The target was a YbjN domain-containing protein.

Target sequence: MSTRPRRRALDRGRADRDAPVQRTAPLSRSRVQTYLVSRGYAIGMDDDGDLTGTWDGDRFWFVLTGDEDEVLQVRGRWHRTLPSARRSATLLAVNDWNRERIWPKVYLREEDDRLALYTEVSVDLEHGVTDDQLAQLVACGLGTGVQFFAALAGLVPEEDSAGGGHPEQHRP

Starting binder sequence: SLREKVKYATDKIMEFVESGSEDEEEIKNFAEELGFEDIDYFKRLLAIGKKGKTELTAILYIVLR

All structures and effects described here are computed predictions, and none has been verified by measurement.

The first mutant, with phenylalanine in place of the binder's Leu2 and valine in place of Arg44, was predicted to be strongly deleterious. Leu2, in helix 1, had rested against target Ala89, and Arg44, in helix 3, had hydrogen-bonded to the backbone of target Gly154. The mutant could not be placed reliably on the target, and the effects of its two changes could not be separated.

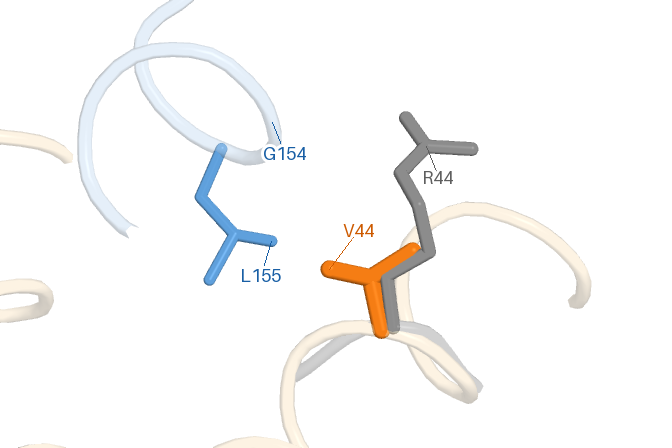
Valine (orange) in place of Arg44 (gray), overlaid on the starting pose, with target Gly154 and Leu155 (blue). Each close-up shows one of several predicted models, with close polar atoms joined by dashes; the text counts only contacts that most of the models share.

Glycine in place of Val63, in binder helix 4, gave a large predicted loss. The valine had packed against target Val156. No dependable bound structure emerged, but glycine would remove that nonpolar contact and might also loosen the end of the helix.

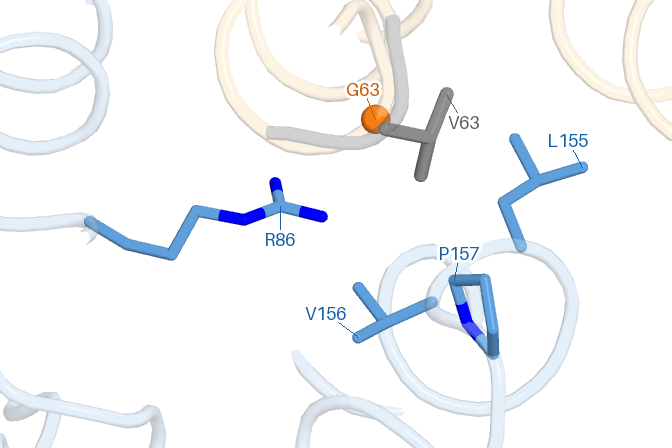
Glycine in place of Val63, with target Arg86, Leu155, Val156 and Pro157.

Isoleucine in place of Thr54 was predicted to weaken binding. This helix 4 threonine had lain against target Trp97, Glu100 and Arg101. The mutant's binding mode was uncertain, though a larger, wholly nonpolar side chain may be a poor match for those charged neighbours.

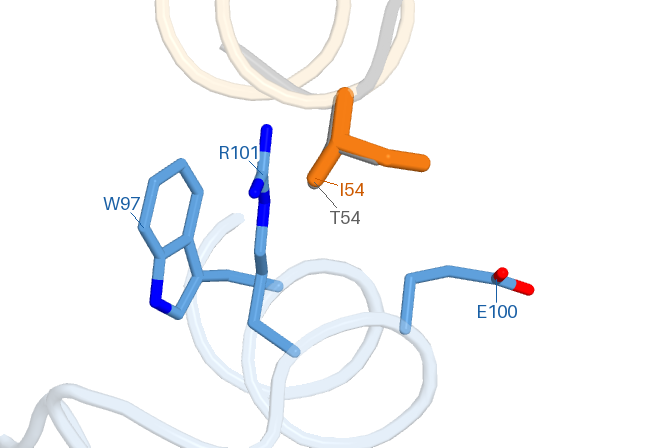
Isoleucine in place of Thr54, with target Trp97, Glu100 and Arg101.

Serine in place of Tyr41, combined with isoleucine in place of Val63, was predicted to weaken binding greatly. Tyr41, in binder helix 3, had both packed against target Leu155 and hydrogen-bonded to its backbone. Serine is probably too short to do the same, while isoleucine adds bulk beside target Val156. Either change could have contributed, and the new contacts could not be established.

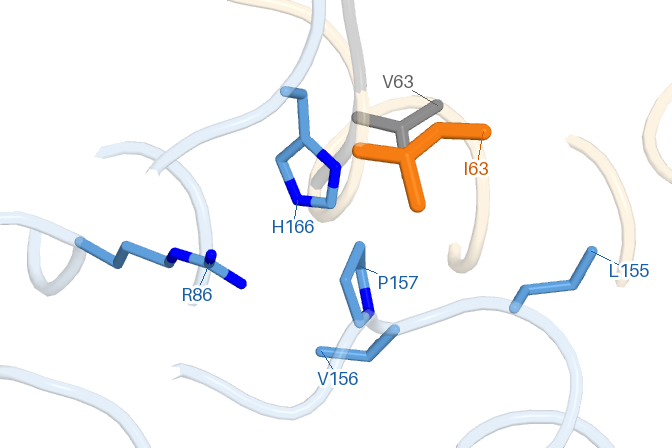
Isoleucine in place of Val63, with target Arg86, Leu155, Val156 and Pro157.

With tyrosine in place of Ile59, the predicted loss was large. The isoleucine had projected from helix 4 onto a hydrophobic patch formed by target Ala151, Leu152 and Leu155. The complex was not modelled with confidence, possibly because a long ring with a polar tip could not fit there.

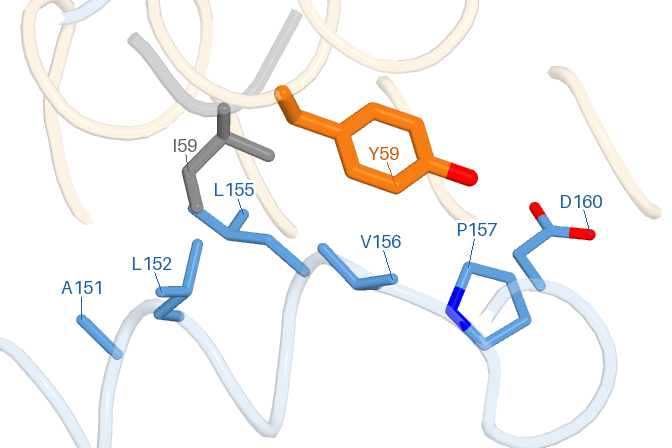
Tyrosine in place of Ile59, with target Ala151, Leu152, Leu155 and Val156.

Tryptophan in place of Ile62, also in helix 4, was predicted to be highly deleterious. Ile62 had contacted target Leu82 and Val156, with its backbone hydrogen-bonded to target Arg86. The indole may have been too bulky for this space, although there was no reliable pose to confirm it.

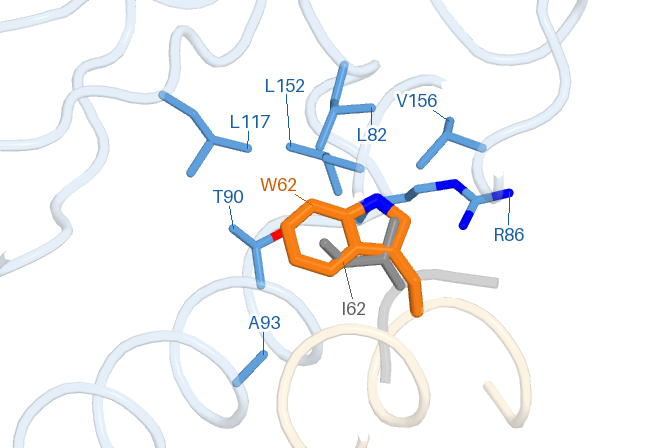
Tryptophan in place of Ile62, with target Leu82, Arg86, Thr90 and Val156.

A mutant carrying tryptophan in place of Ala58 and methionine in place of Tyr61 was predicted to bind far more weakly. In helix 4, Ala58 had only grazed target Ala93 and Trp97, whereas Tyr61 had packed against target Leu92 and Ala93 and hydrogen-bonded to Asp96. The mutant's placement was unresolved. Crowding by tryptophan, loss of the tyrosine's contacts, or both could account for the result.

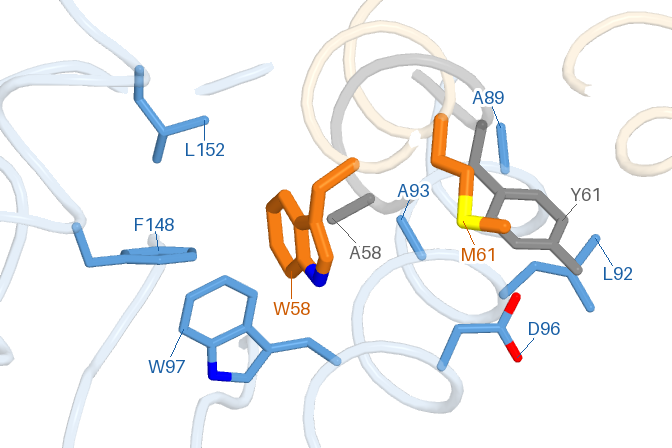
Tryptophan in place of Ala58 and methionine in place of Tyr61, with target Leu92, Ala93, Asp96 and Trp97.

Isoleucine in place of Tyr41 produced a large predicted loss. Its side chain is hydrophobic but cannot reproduce the tyrosine's hydrogen bond to the backbone of target Leu155, which may explain why no convincing complex was obtained.

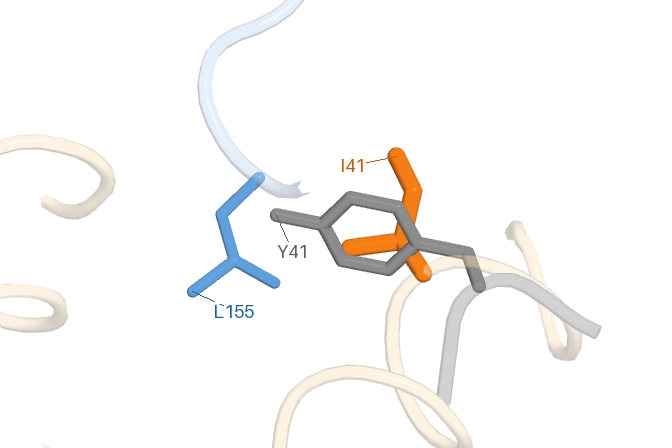
Isoleucine in place of Tyr41, with target Leu155.

Phenylalanine in place of Tyr41 was also predicted to weaken binding sharply, and left the pose uncertain. Because this change kept the ring and removed only the hydroxyl, it suggested that packing against target Leu155 was insufficient without the hydrogen bond.

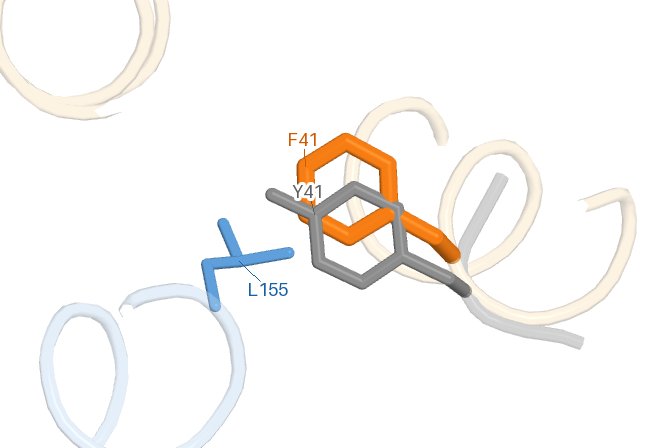
Phenylalanine in place of Tyr41, with target Leu155.

Methionine in place of Glu55 was predicted to be strongly beneficial. The glutamate, in helix 4, had packed against target Trp97 and formed a salt bridge with Arg101. Methionine gave up the bridge, kept the Trp97 contact and reached target Phe148, Ala151 and Leu152, while binder Ile59 lost contact with Ala151. Burying a flexible nonpolar chain among these residues apparently outweighed the charge pair. This mutant replaced the starting design as the current lead.

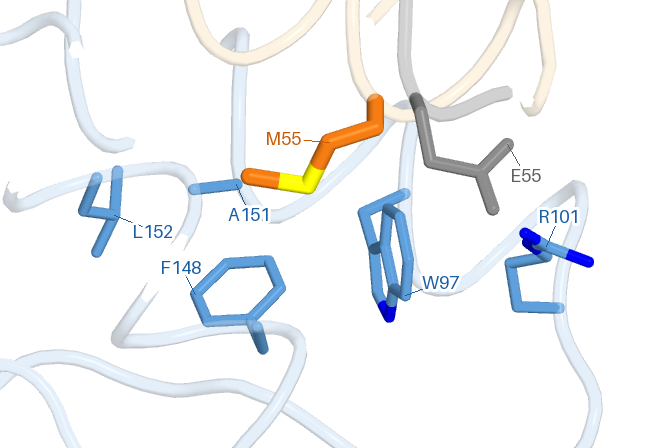
Methionine in place of Glu55, with target Trp97, Arg101, Phe148, Ala151 and Leu152.

Serine in place of Arg65 was predicted to be neutral relative to the current lead. The binder's terminal arginine had sat near the like charge of target Arg86, whereas serine just brushed Arg86 and Ala89. Any relief of repulsion seemed to matter little, and the change was not retained.

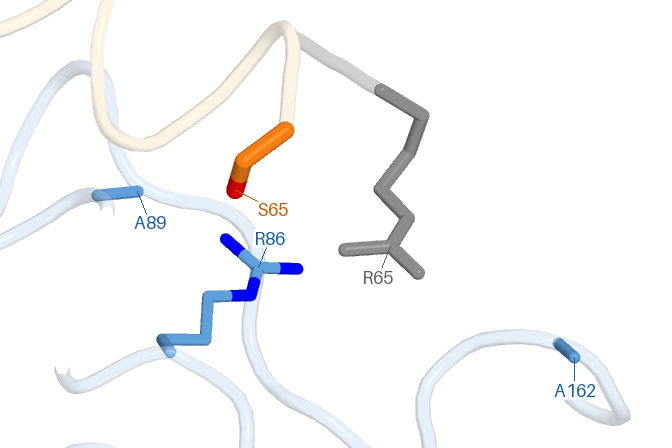
Serine in place of Arg65, with target Arg86 and Ala89.

Leucine in place of Arg44 led to a large predicted loss. In the current lead, the arginine hydrogen-bonded to the backbone of target Gly154 and lay against Leu155. The mutant had no well-defined pose. Like the earlier mutant containing valine here, it hinted that a nonpolar side chain is poorly suited to this stretch of target backbone.

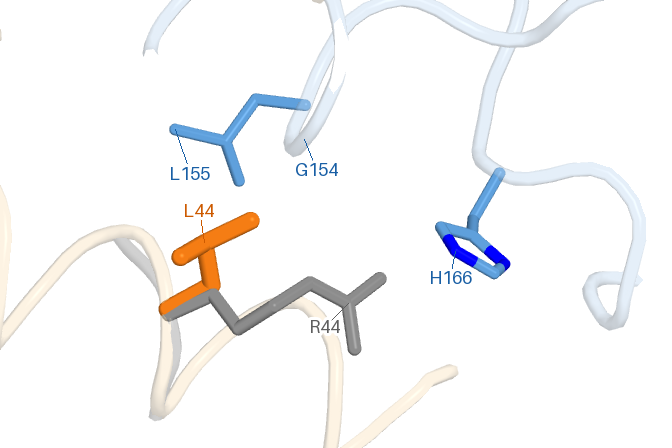
Leucine in place of Arg44, overlaid on the current lead's pose, with target Gly154 and Leu155.

Serine in place of Glu37 left predicted binding essentially unchanged and was not kept. Neither residue at this binder loop position made lasting contact with the target.

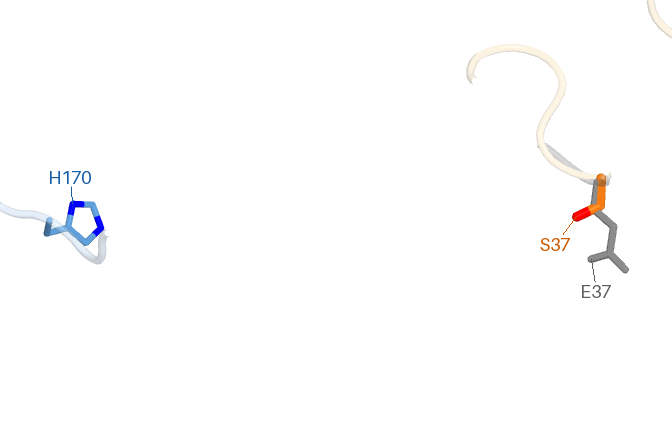
Serine in place of Glu37, with target His170.

Phenylalanine in place of Ala58 was predicted to strengthen binding. Where alanine had scarcely reached target Ala93, the ring packed against target Ala93, Val94, Trp97, Val106, Leu117, Phe148 and Leu152, apparently filling a hydrophobic pocket between helices and strands. Elsewhere, binder Arg3 gained a salt bridge with target Asp96 and binder Ile62 a contact with target Thr90, while binder Thr54 lost its contact with target Glu100. The mutant, which also carried Met55, became the current lead.

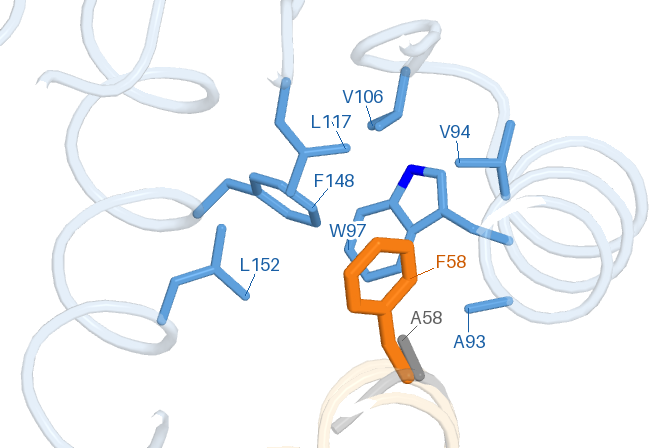
Phenylalanine in place of Ala58, with target Ala93, Val94, Trp97, Val106, Leu117, Phe148 and Leu152.

Aspartate in place of Gly52, together with serine in place of Arg65, brought a predicted gain. Neither original loop residue had engaged the target consistently in the current lead. Asp52 formed a salt bridge with target Arg101, the former partner of binder Glu55, and Ser65 lightly touched target Arg86 and Ala89. The pose shifted, and binder Val63 no longer packed against target Val156. Since Ser65 alone had been neutral in an earlier lead, the salt bridge was the likelier source of the gain. Both changes were carried forward.

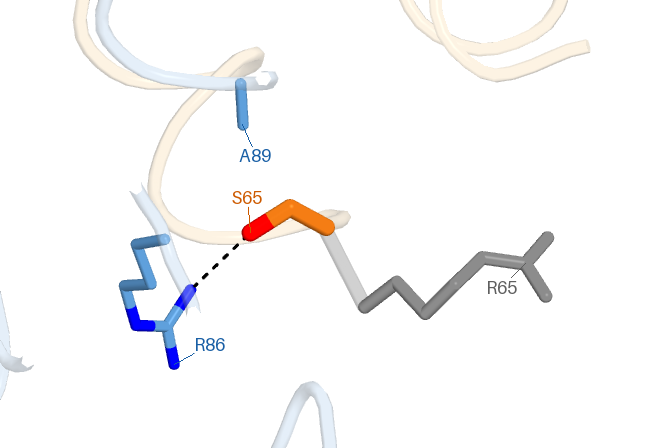
Serine in place of Arg65, with target Arg86 and Ala89.

Leucine in place of Ile59 and asparagine in place of Ile62 were jointly predicted to be deleterious. Leu59 preserved the contacts with target Leu152 and Leu155. Asn62 kept the backbone hydrogen bond to target Arg86 and the contact with Val156, but lost those with Leu82 and Thr90. The binder also shifted, bringing its Arg44 against target Leu155 and drawing its Phe58 away from target Val106 and Leu117. Poorer packing was a plausible cause, but could not be assigned to either change alone.

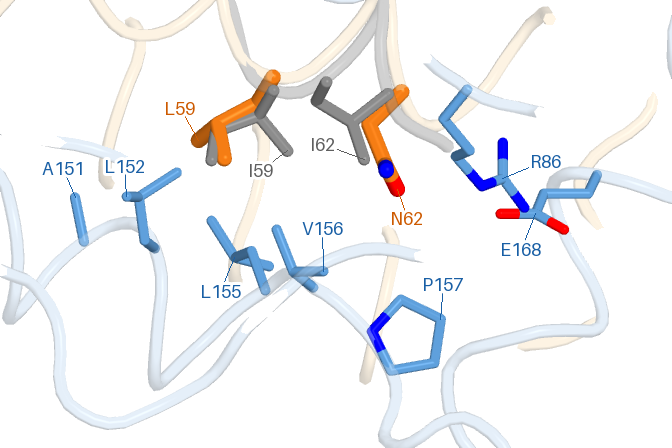
Leucine in place of Ile59 and asparagine in place of Ile62, with target Arg86, Leu152, Leu155 and Val156.

For glutamate in place of Ile62, the predicted effect was neutral. Glutamate lost the contact with target Leu82 but retained those with Thr90 and Val156, as well as the backbone hydrogen bond to Arg86. It added a salt bridge with Arg86 and a hydrogen bond to Thr90. Binder Tyr61 gained a backbone hydrogen bond to target Arg86, while binder Phe58 lost contact with target Val106. The new polar interactions seemed to offset the lost packing, and the current lead kept Ile62.

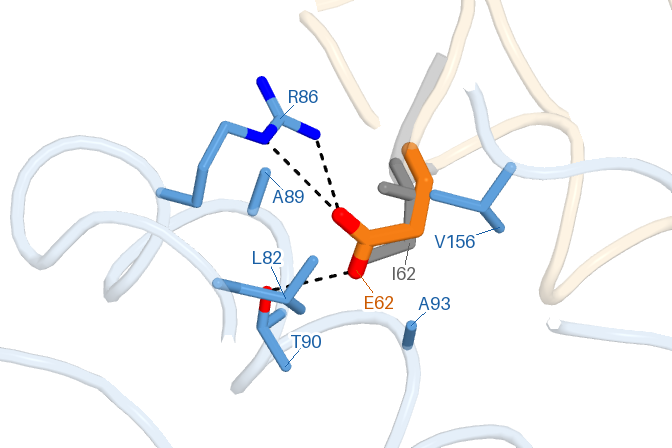
Glutamate in place of Ile62, with target Leu82, Arg86, Thr90 and Val156.

Asparagine in place of Arg44 was predicted to be neutral and was not adopted. The hydrogen bond to target Gly154 disappeared, leaving only a glancing contact with Leu155. That bond therefore appeared dispensable, at least in this lead, and the contrast with leucine suggested that polarity mattered more.

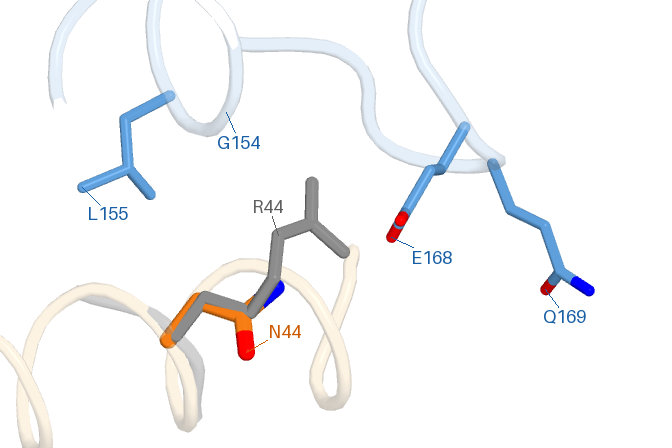
Asparagine in place of Arg44, with target Gly154 and Leu155.

Lysine in place of Phe36, paired with tyrosine in place of Glu37, was predicted to weaken binding. Neither binder loop position had a persistent target partner before or after, so the contacts did not explain the loss.

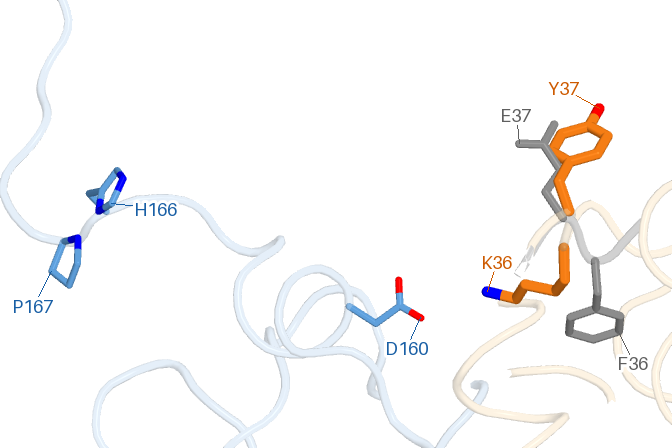
Lysine in place of Phe36 and tyrosine in place of Glu37, with target Asp160, His166 and Pro167.

The best design overall carried aspartate in place of Gly52, methionine in place of Glu55, phenylalanine in place of Ala58 and serine in place of Arg65. Its interface was modelled with confidence, and it represented a large predicted gain over the starting design.

Final binder sequence: SLREKVKYATDKIMEFVESGSEDEEEIKNFAEELGFEDIDYFKRLLAIGKKDKTMLTFILYIVLS

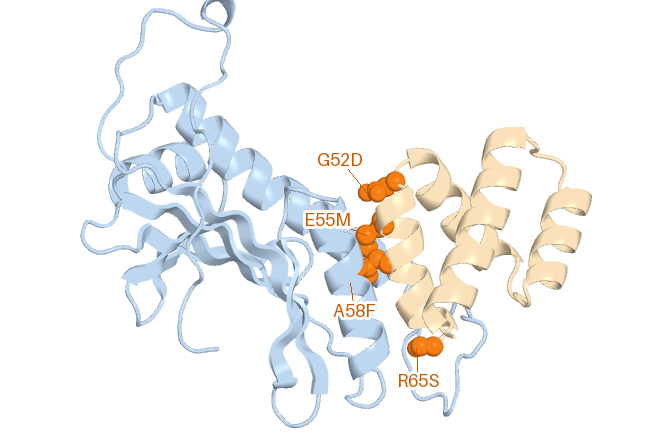
The final complex, with the target in pale blue, the binder in pale orange and the side chains that differ from the start as orange spheres.

Taken together, the predictions favored a binder whose helix 4 presents nonpolar side chains to the target surface around Trp97, Phe148, Leu152 and Leu155: a flexible methionine at position 55, a pocket-filling phenylalanine at 58 and an isoleucine at 59. Binder Leu45 and Ile48 added packing against target Leu155. Around this core, the predictions favored a tyrosine at 41 to bond with the backbone of target Leu155, a small polar threonine at 54 and probably an aspartate at 52 to pair with target Arg101. Binder Tyr61 and Arg3 engaged target Asp96, although neither was changed on its own. Position 62 accepted isoleucine or glutamate, and position 44 arginine or asparagine. The predictions argued against removing the hydroxyl at 41, placing a nonpolar residue at 44 or 54, introducing a bulky aromatic at 59 or 62, and using glycine at 63.